Side-chain swaps in a minibinder against diphthine synthase

The target was diphthine synthase from Bacillota, possibly a single domain of it.

Target sequence: MPKYVNKDTLADTLVSTLHLKNKRQAHEAVNALIEEMSSALESGGVIDIAYFGKFYIFDRKSRMGINPVTKEKMEIQATRLPKFKPSQTLKKRCNQSLEEDPAQSDEE

Starting binder sequence: SNAFDKLSPKEKRRMIIVQGVLAALMKALSARRAKKEGTPEAIKEYKEQKKIAKKKVKAARKVLDKDS

This is the structural model for those sequences.
């Protein structure tokens, strides 16, 4: 079954992982992490997590397009796109279950 | 001059918390790699990450406890 992760499930994990007193402290830690990651990308920086992957900014240049209302050429503004590049380790992890599961394992 | 020392108190607190979370993550990732691969290099890296996590997680808990 696919695992679903959000701030609340991350906070639950951090209570045990960091041995925190309560979920309030865990939510604060999750929010601090997200703010630091957002700040790094906002600056045009890189988030590099060994064995997981890199978050980075891809700069799309301005280009010419067609205004859908007027049917005339118009400039489409340059944009900055956050992107993720998985590490080879993460790619291998995502494919391990395919190698182990021609018949679904019952030890799970 | 040290870039960390120029941060505001709020920014310093955030960085201590983030470093604790990341150190715990790196410990977990390196532990999994050491178990899977079993090489001396992977085991050595896990031991290093474990030492780092001990210090950084303790610092993060301390900061989080002060504001509770």
């Amino acid at each position: 079954m696919p695992k679903y992760v959000n701030k609340d499930t991350l906070a639950d994990t951090l209570v045990s992982t960091l041995h925190l007193k309560n979920k309030r402290q865990a939510h604060e830690a999750v929010n601090a992490l997200i703010e630091e990651m957002s700040s790094a990308l906002e600056s045009g920086g890189v988030i590099d997590i060994a064995y997981f992957g890199k978050f980075y900014i891809f700069d799309r240049k301005s280009r010419m397009g067609i205004n859908p209302v007027t049917k005339e050429k118009m400039e489409i503004q340059a944009t900055r796109l956050p992107k993720f590049k998985p590490s080879q380790t993460l790619k291998k992890r995502c494919n391990q279950s395919l190698e182990e599961d021609p018949a679904q394992s019952d030890e799970e | 001059s040290n870039a960390f020392d120029k941060l505001s108190p709020k920014e310093k607190r955030r960085m201590i918390i983030v470093q604790g979370v990341l150190a715990a993550l790196m410990k977990a990732l390196s532990a999994r790699r050491a178990k899977k691969e079993g090489t001396p290099e992977a085991i050595k890296e896990y031991k290093e990450q474990k030492k780092i996590a001990k210090k950084k997680v303790k610092a993060a808990r301390k900061v989080l406890d002060k504001d509770s």

All structures and outcomes described here were predicted by computation, and none has been tested experimentally.

The first design changed the binder's alanine 24 to phenylalanine and valine 57 to leucine. Ala24, on the first helix, grazed the target's Leu18, while Val57 packed against it from the second helix. The design ranked far lower than the starting binder, which remained the incumbent. No reliable binding pose emerged. Enlarging two side chains around the same leucine may have crowded it, though either swap could have been responsible.

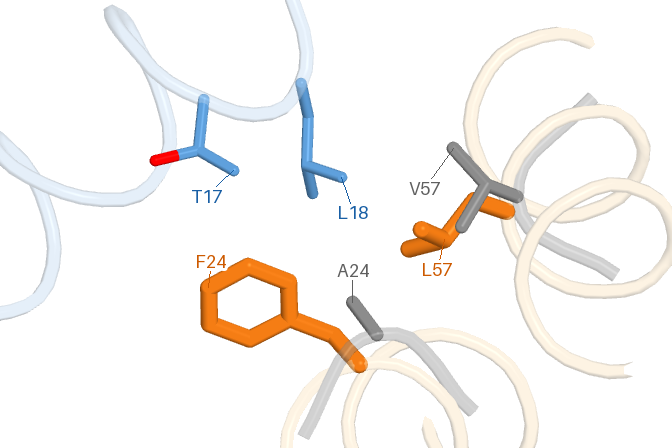
Alanine 24 to phenylalanine and valine 57 to leucine beside target Thr17 and Leu18, with old side chains in gray, new ones in orange and target residues in blue. Here and below, any dashes link polar atoms that lie close in one sampled model; the text follows the consensus of the predictions, so the two can differ.

Next came glutamate 45 to tryptophan and arginine 61 to glutamine, both on the second helix. Glu45 had rested against the target's Tyr51, and Arg61 against its Leu18 and His19. The modelled interface deteriorated sharply, leaving the binder without a dependable placement. A bulky indole at one site and a shorter side chain at the other could each have disturbed the fit.

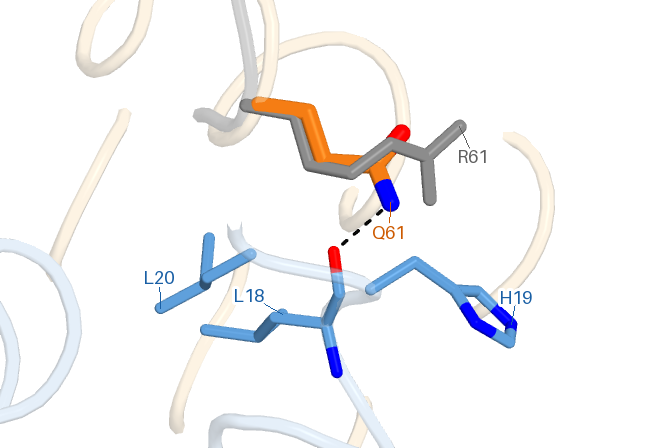
Arginine 61 to glutamine, with target Leu18, His19 and Leu20.

Valine 21 to leucine was tried alone, at a first-helix position that packed against the target's Leu14. This swap was expected to reduce affinity greatly, and the complex could not be modelled with confidence. Leucine is just as nonpolar but reaches farther than valine, so the likely difficulty was size or shape.

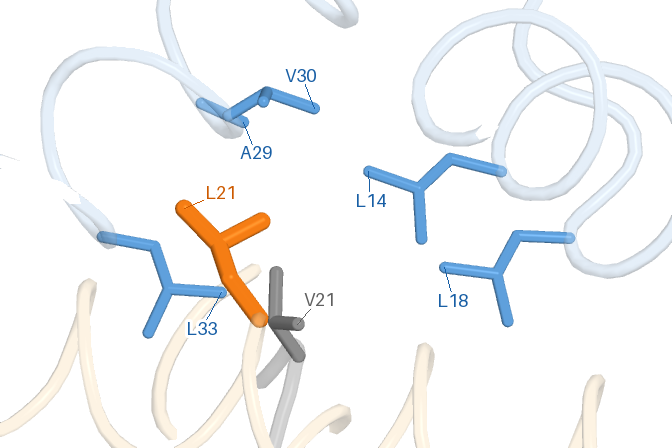
Valine 21 to leucine among target Leu14, Leu18, Ala29, Val30 and Leu33.

Lysine 36 to glutamate was then paired with leucine 64 to phenylalanine. The binder's Lys36 only brushed the target's Gln96, whereas Leu64 packed against target Leu20, Gln25 and Glu28 and made a backbone hydrogen bond with Gln25. The pair ranked far below the incumbent and gave no convincing pose. A rigid ring may have fitted poorly into the leucine's niche, but the charge reversal could also have mattered.

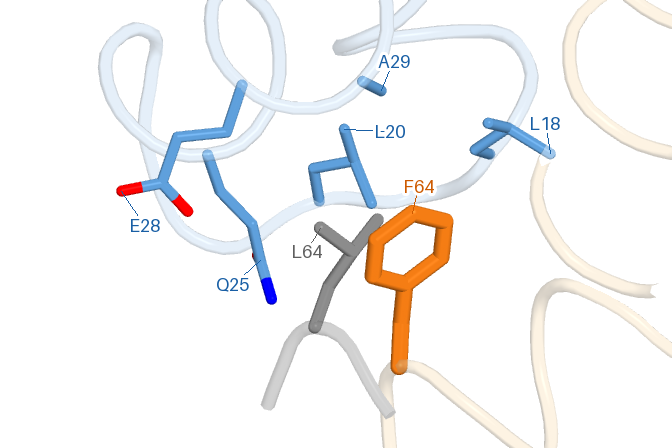
Leucine 64 to phenylalanine, with target Leu18, Leu20, Gln25, Glu28 and Ala29.

Another design combined valine 57 to lysine with aspartate 67 to asparagine. Val57 lay on the target's Leu18, and Asp67, in the binder's tail, sat near the like-charged target Glu28. The modelled interaction became much weaker, with no settled pose. Removing a repulsion should be benign in principle, so placing a charge against a leucine seemed the likelier cost.

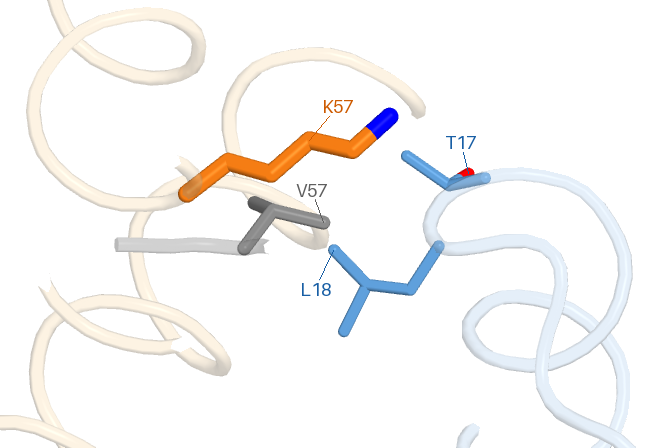
Valine 57 to lysine beside target Thr17 and Leu18.

Lysine 36 to arginine came with aspartate 65 to serine. Lys36 had its glancing contact with the target's Gln96, while Asp65 packed against target Lys21 and hydrogen-bonded to Gln25. This design ranked far lower, and its placement was uncertain. Arginine preserved the charge at 36, but serine gave up a carboxylate beside a target lysine, a plausible though unproven cause.

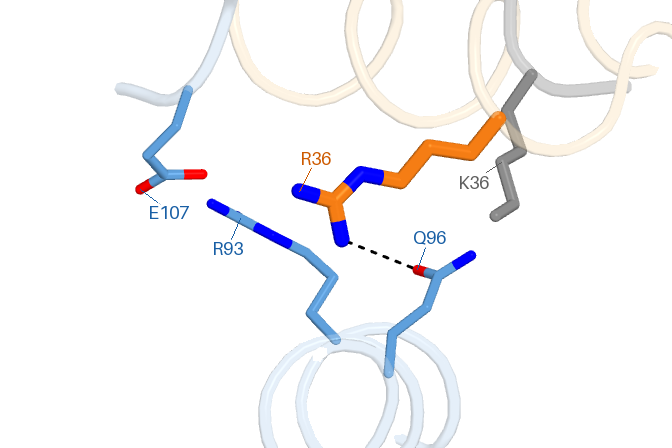
Lysine 36 to arginine, with target Arg93, Gln96 and Glu107.

Isoleucine 17 to tyrosine and alanine 24 to phenylalanine put aromatic rings on the first helix. Ile17 had packed on the target's Ala29 and Ala32, and Ala24 had skimmed its Leu18. The predicted effect was a large reduction in affinity, without a trustworthy pose. Target alanines let a partner helix approach closely, and either ring might have prevented that approach.

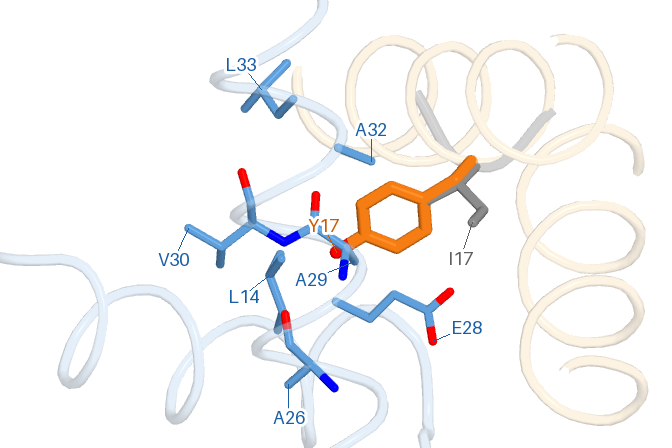
Isoleucine 17 to tyrosine, overlaid on the incumbent's pose, with target Leu14, Ala26, Glu28, Ala29, Val30, Ala32 and Leu33.

The following design changed arginine 32 to glutamine and aspartate 65 to glutamine. The binder's Arg32 packed against the target's Arg93 despite their shared charge, and Asp65 touched target Lys21 and Gln25. The modelled interface deteriorated, less severely than in the preceding designs, and the pose was again unreliable. Any relief of repulsion may have been outweighed by losing the arginine's packing or the aspartate's charge.

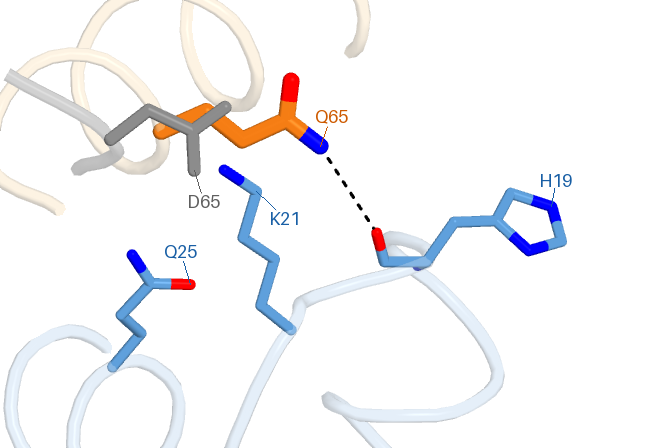
Aspartate 65 to glutamine, with target His19, Lys21 and Gln25.

Valine 21 to isoleucine was combined with arginine 61 to lysine. The valine had contacted the target's Leu14, and the arginine its Leu18 and His19. Conservative as both swaps were, the design ranked far lower and lacked a credible pose. Together with the leucine result, this suggested little spare room at 21, although the lysine's share was unknown.

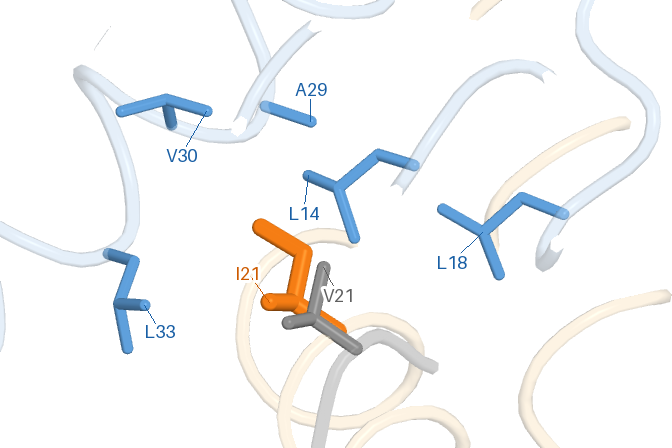
Valine 21 to isoleucine among target Leu14, Leu18, Ala29, Val30 and Leu33.

Lysine 36 to glutamate returned, now with valine 57 to isoleucine. Lys36 lay at the edge of the target's Gln96, and Val57 against its Leu18. The modelled interaction weakened greatly, and no clear pose was found. The original contacts offered little explanation, and the charge reversal could not be separated from the added methyl group.

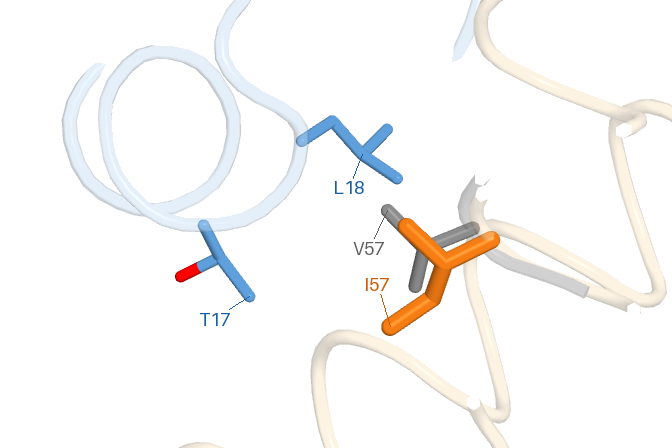
Valine 57 to isoleucine beside target Thr17 and Leu18.

Alanine 60 to methionine altered a second-helix position that had no consistent contact with the target. The design ranked higher and became the incumbent. Met60 lightly touched the target's Leu18 and Leu20. Elsewhere, the binder's Ala24 now packed on Leu18 and Ile17 reached target Glu28, while Val21 lost its packing on Leu14 and Arg61 loosened from Leu18 and His19. The flexible, nonpolar methionine probably occupied vacant space beside the leucines and let the helices settle differently.

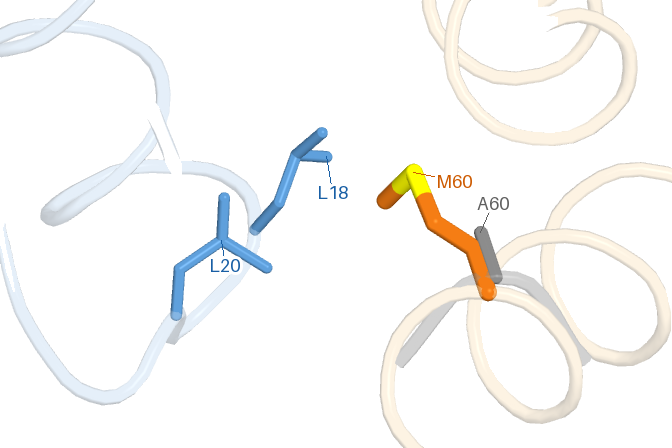
Alanine 60 to methionine, with target Leu18 and Leu20.

With Met60 carried forward, valine 18 to phenylalanine was tested alone. The binder's Val18 sat against the target's Ala32, Leu33 and Glu36. The modelled interface deteriorated badly, and the binder no longer had a well-defined position. A compact valine nestled against the target helix presumably left too little clearance for a ring.

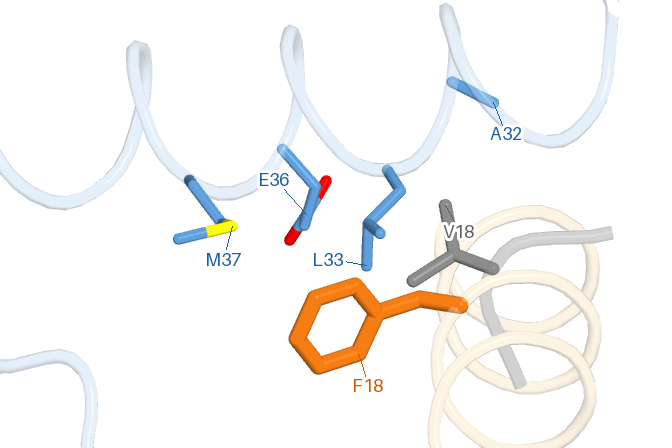
Valine 18 to phenylalanine, with target Ala32, Leu33, Glu36 and Met37.

Arginine 13 to glutamate was joined by valine 18 to isoleucine. Arg13 had formed a salt bridge with the target's Glu28, and Val18 had packed on its Ala32, Leu33 and Glu36. These swaps were expected to reduce affinity substantially, and yielded no reliable pose. Turning an attractive charge pair into a repulsive one was the obvious suspect, but extra bulk at 18 may have contributed.

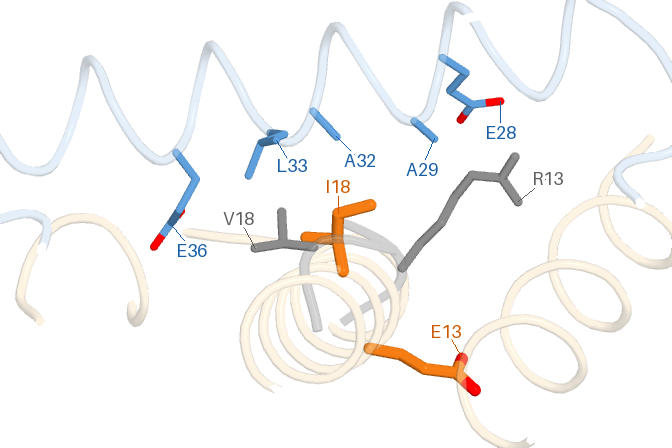
Valine 18 to isoleucine and arginine 13 to glutamate, overlaid on the incumbent's pose, with target Glu28, Ala29, Ala32, Leu33 and Glu36.

Then came isoleucine 17 to methionine with lysine 36 to aspartate. In the incumbent, Ile17 packed on the target's Glu28, Ala29 and Ala32, and Lys36 made a salt bridge with target Glu100. The design ranked far lower, its pose unresolved. Aspartate could not keep that bridge, and methionine lacked isoleucine's branched shape, so either might have been costly.

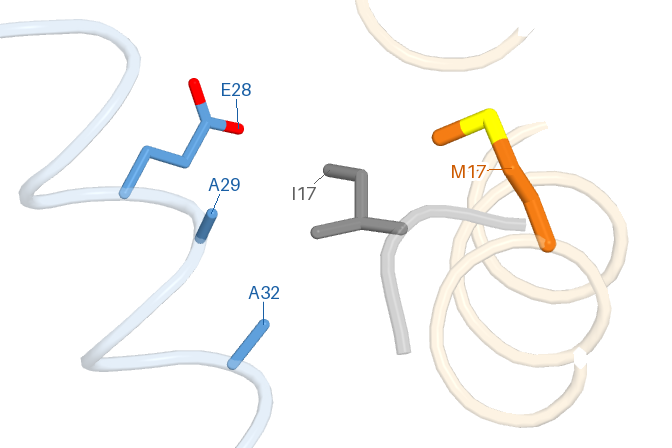
Isoleucine 17 to methionine, overlaid on the incumbent's pose, with target Glu28, Ala29 and Ala32.

Serine 30 to threonine was paired with valine 57 to isoleucine. Ser30, on the first helix, just reached the target's Tyr51, and Val57 packed on its Leu18. The modelled interaction got stronger, and this design took over as incumbent. Thr30 packed on Tyr51, the binder's Leu29 lost that contact, and Ile57 stayed on Leu18. The binder's Asp65 also gained a salt bridge with target Lys21. An extra methyl at each site may have tightened the fit, though neither swap could be credited alone. The earlier setback involving Ile57 might therefore have reflected its partner swap or the absence of Met60.

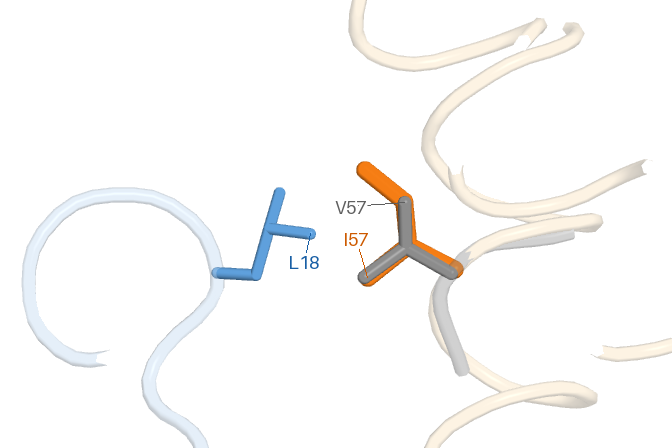
Valine 57 to isoleucine beside target Leu18.

On this background of Thr30, Ile57 and Met60, alanine 24 to lysine was combined with arginine 61 to glutamate. Ala24 packed on the target's Leu18, while Arg61 only grazed its Leu18, His19 and Leu20. The design fell far below the incumbent in rank and had no convincing pose. As with phenylalanine earlier, a long side chain at 24 may not have fitted, though the charge reversal at 61 clouded that reading.

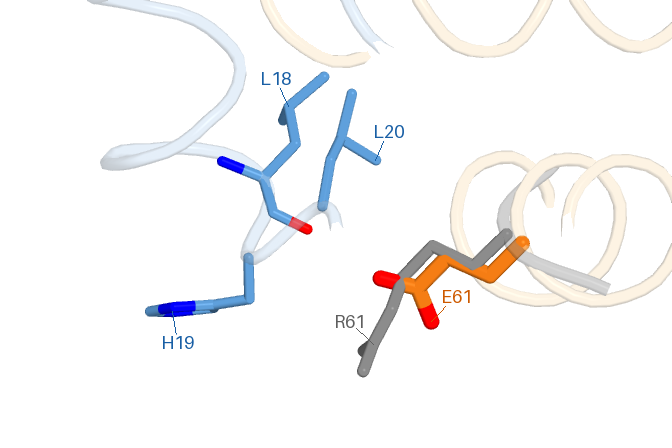
Arginine 61 to glutamate, overlaid on the incumbent's pose, with target Leu18, His19 and Leu20.

Arginine 14 to glutamine changed a first-helix residue that by then packed against the target's Glu35. The swap was expected to reduce affinity. The binder kept a pose, with Gln14 resting on target Ala32 instead. The shorter, neutral side chain probably lost both reach and attraction to the acidic patch formed by the target's Glu35 and Glu36.

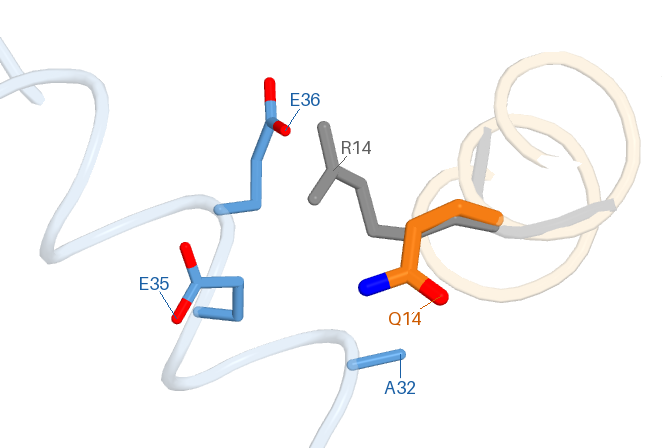
Arginine 14 to glutamine, with target Ala32, Glu35 and Glu36.

Lysine 62 to glutamate reversed a charge on the second helix, at a position with no lasting target contact. The ranking was essentially unchanged, and the incumbent was retained. Glu62 made no regular contact either, consistent with a side chain facing solvent.

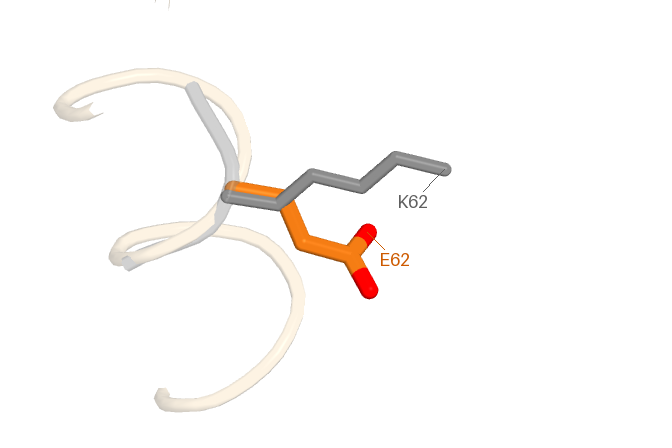
Lysine 62 to glutamate, with no target residue near enough to be drawn.

The best design overall carried alanine 60 to methionine, serine 30 to threonine and valine 57 to isoleucine. It ranked far higher than the starting binder, and its interface was predicted with confidence.

Final binder sequence: SNAFDKLSPKEKRRMIIVQGVLAALMKALTARRAKKEGTPEAIKEYKEQKKIAKKKIKAMRKVLDKDS

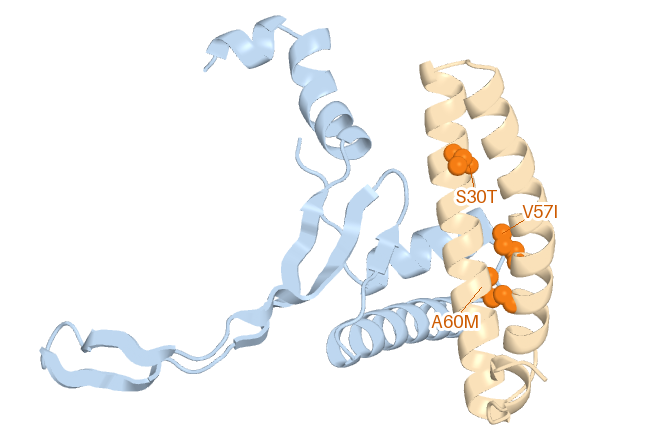
The whole final complex, with the target in pale blue, the binder in pale orange and side chains that differ from the start as orange spheres.

The predictions favored a closely fitted nonpolar core. The binder's Ile17, Val18 and Leu22 covered the target helix around Ala29, Ala32 and Leu33, and Leu25 met target Ile49. The target's Leu18 was best served by a small Ala24 alongside aliphatic Ile57 and flexible Met60, while the binder's Leu64 fitted against target Leu20, Gln25 and Glu28. The target's Tyr51 took packing from the binder's Met26 and Thr30, and both packing and hydrogen bonds from its Arg33 and Glu45.

Around this core, the models favored complementary charges: arginines at binder positions 13 and 14 facing target Glu28 and Glu35, and aspartate at 65 facing target Lys21 and Gln25. Single swaps argued against an aromatic ring at binder position 18, leucine at 21 and glutamine at 14. Paired swaps cautioned, less conclusively, against rings at 17, 24, 45 and 64, lysine at 24 or 57, and replacing Arg13, Lys36 or Arg61. The predicted gains came from nonpolar additions beside the target's Leu18 and Tyr51, with the existing charges left in place.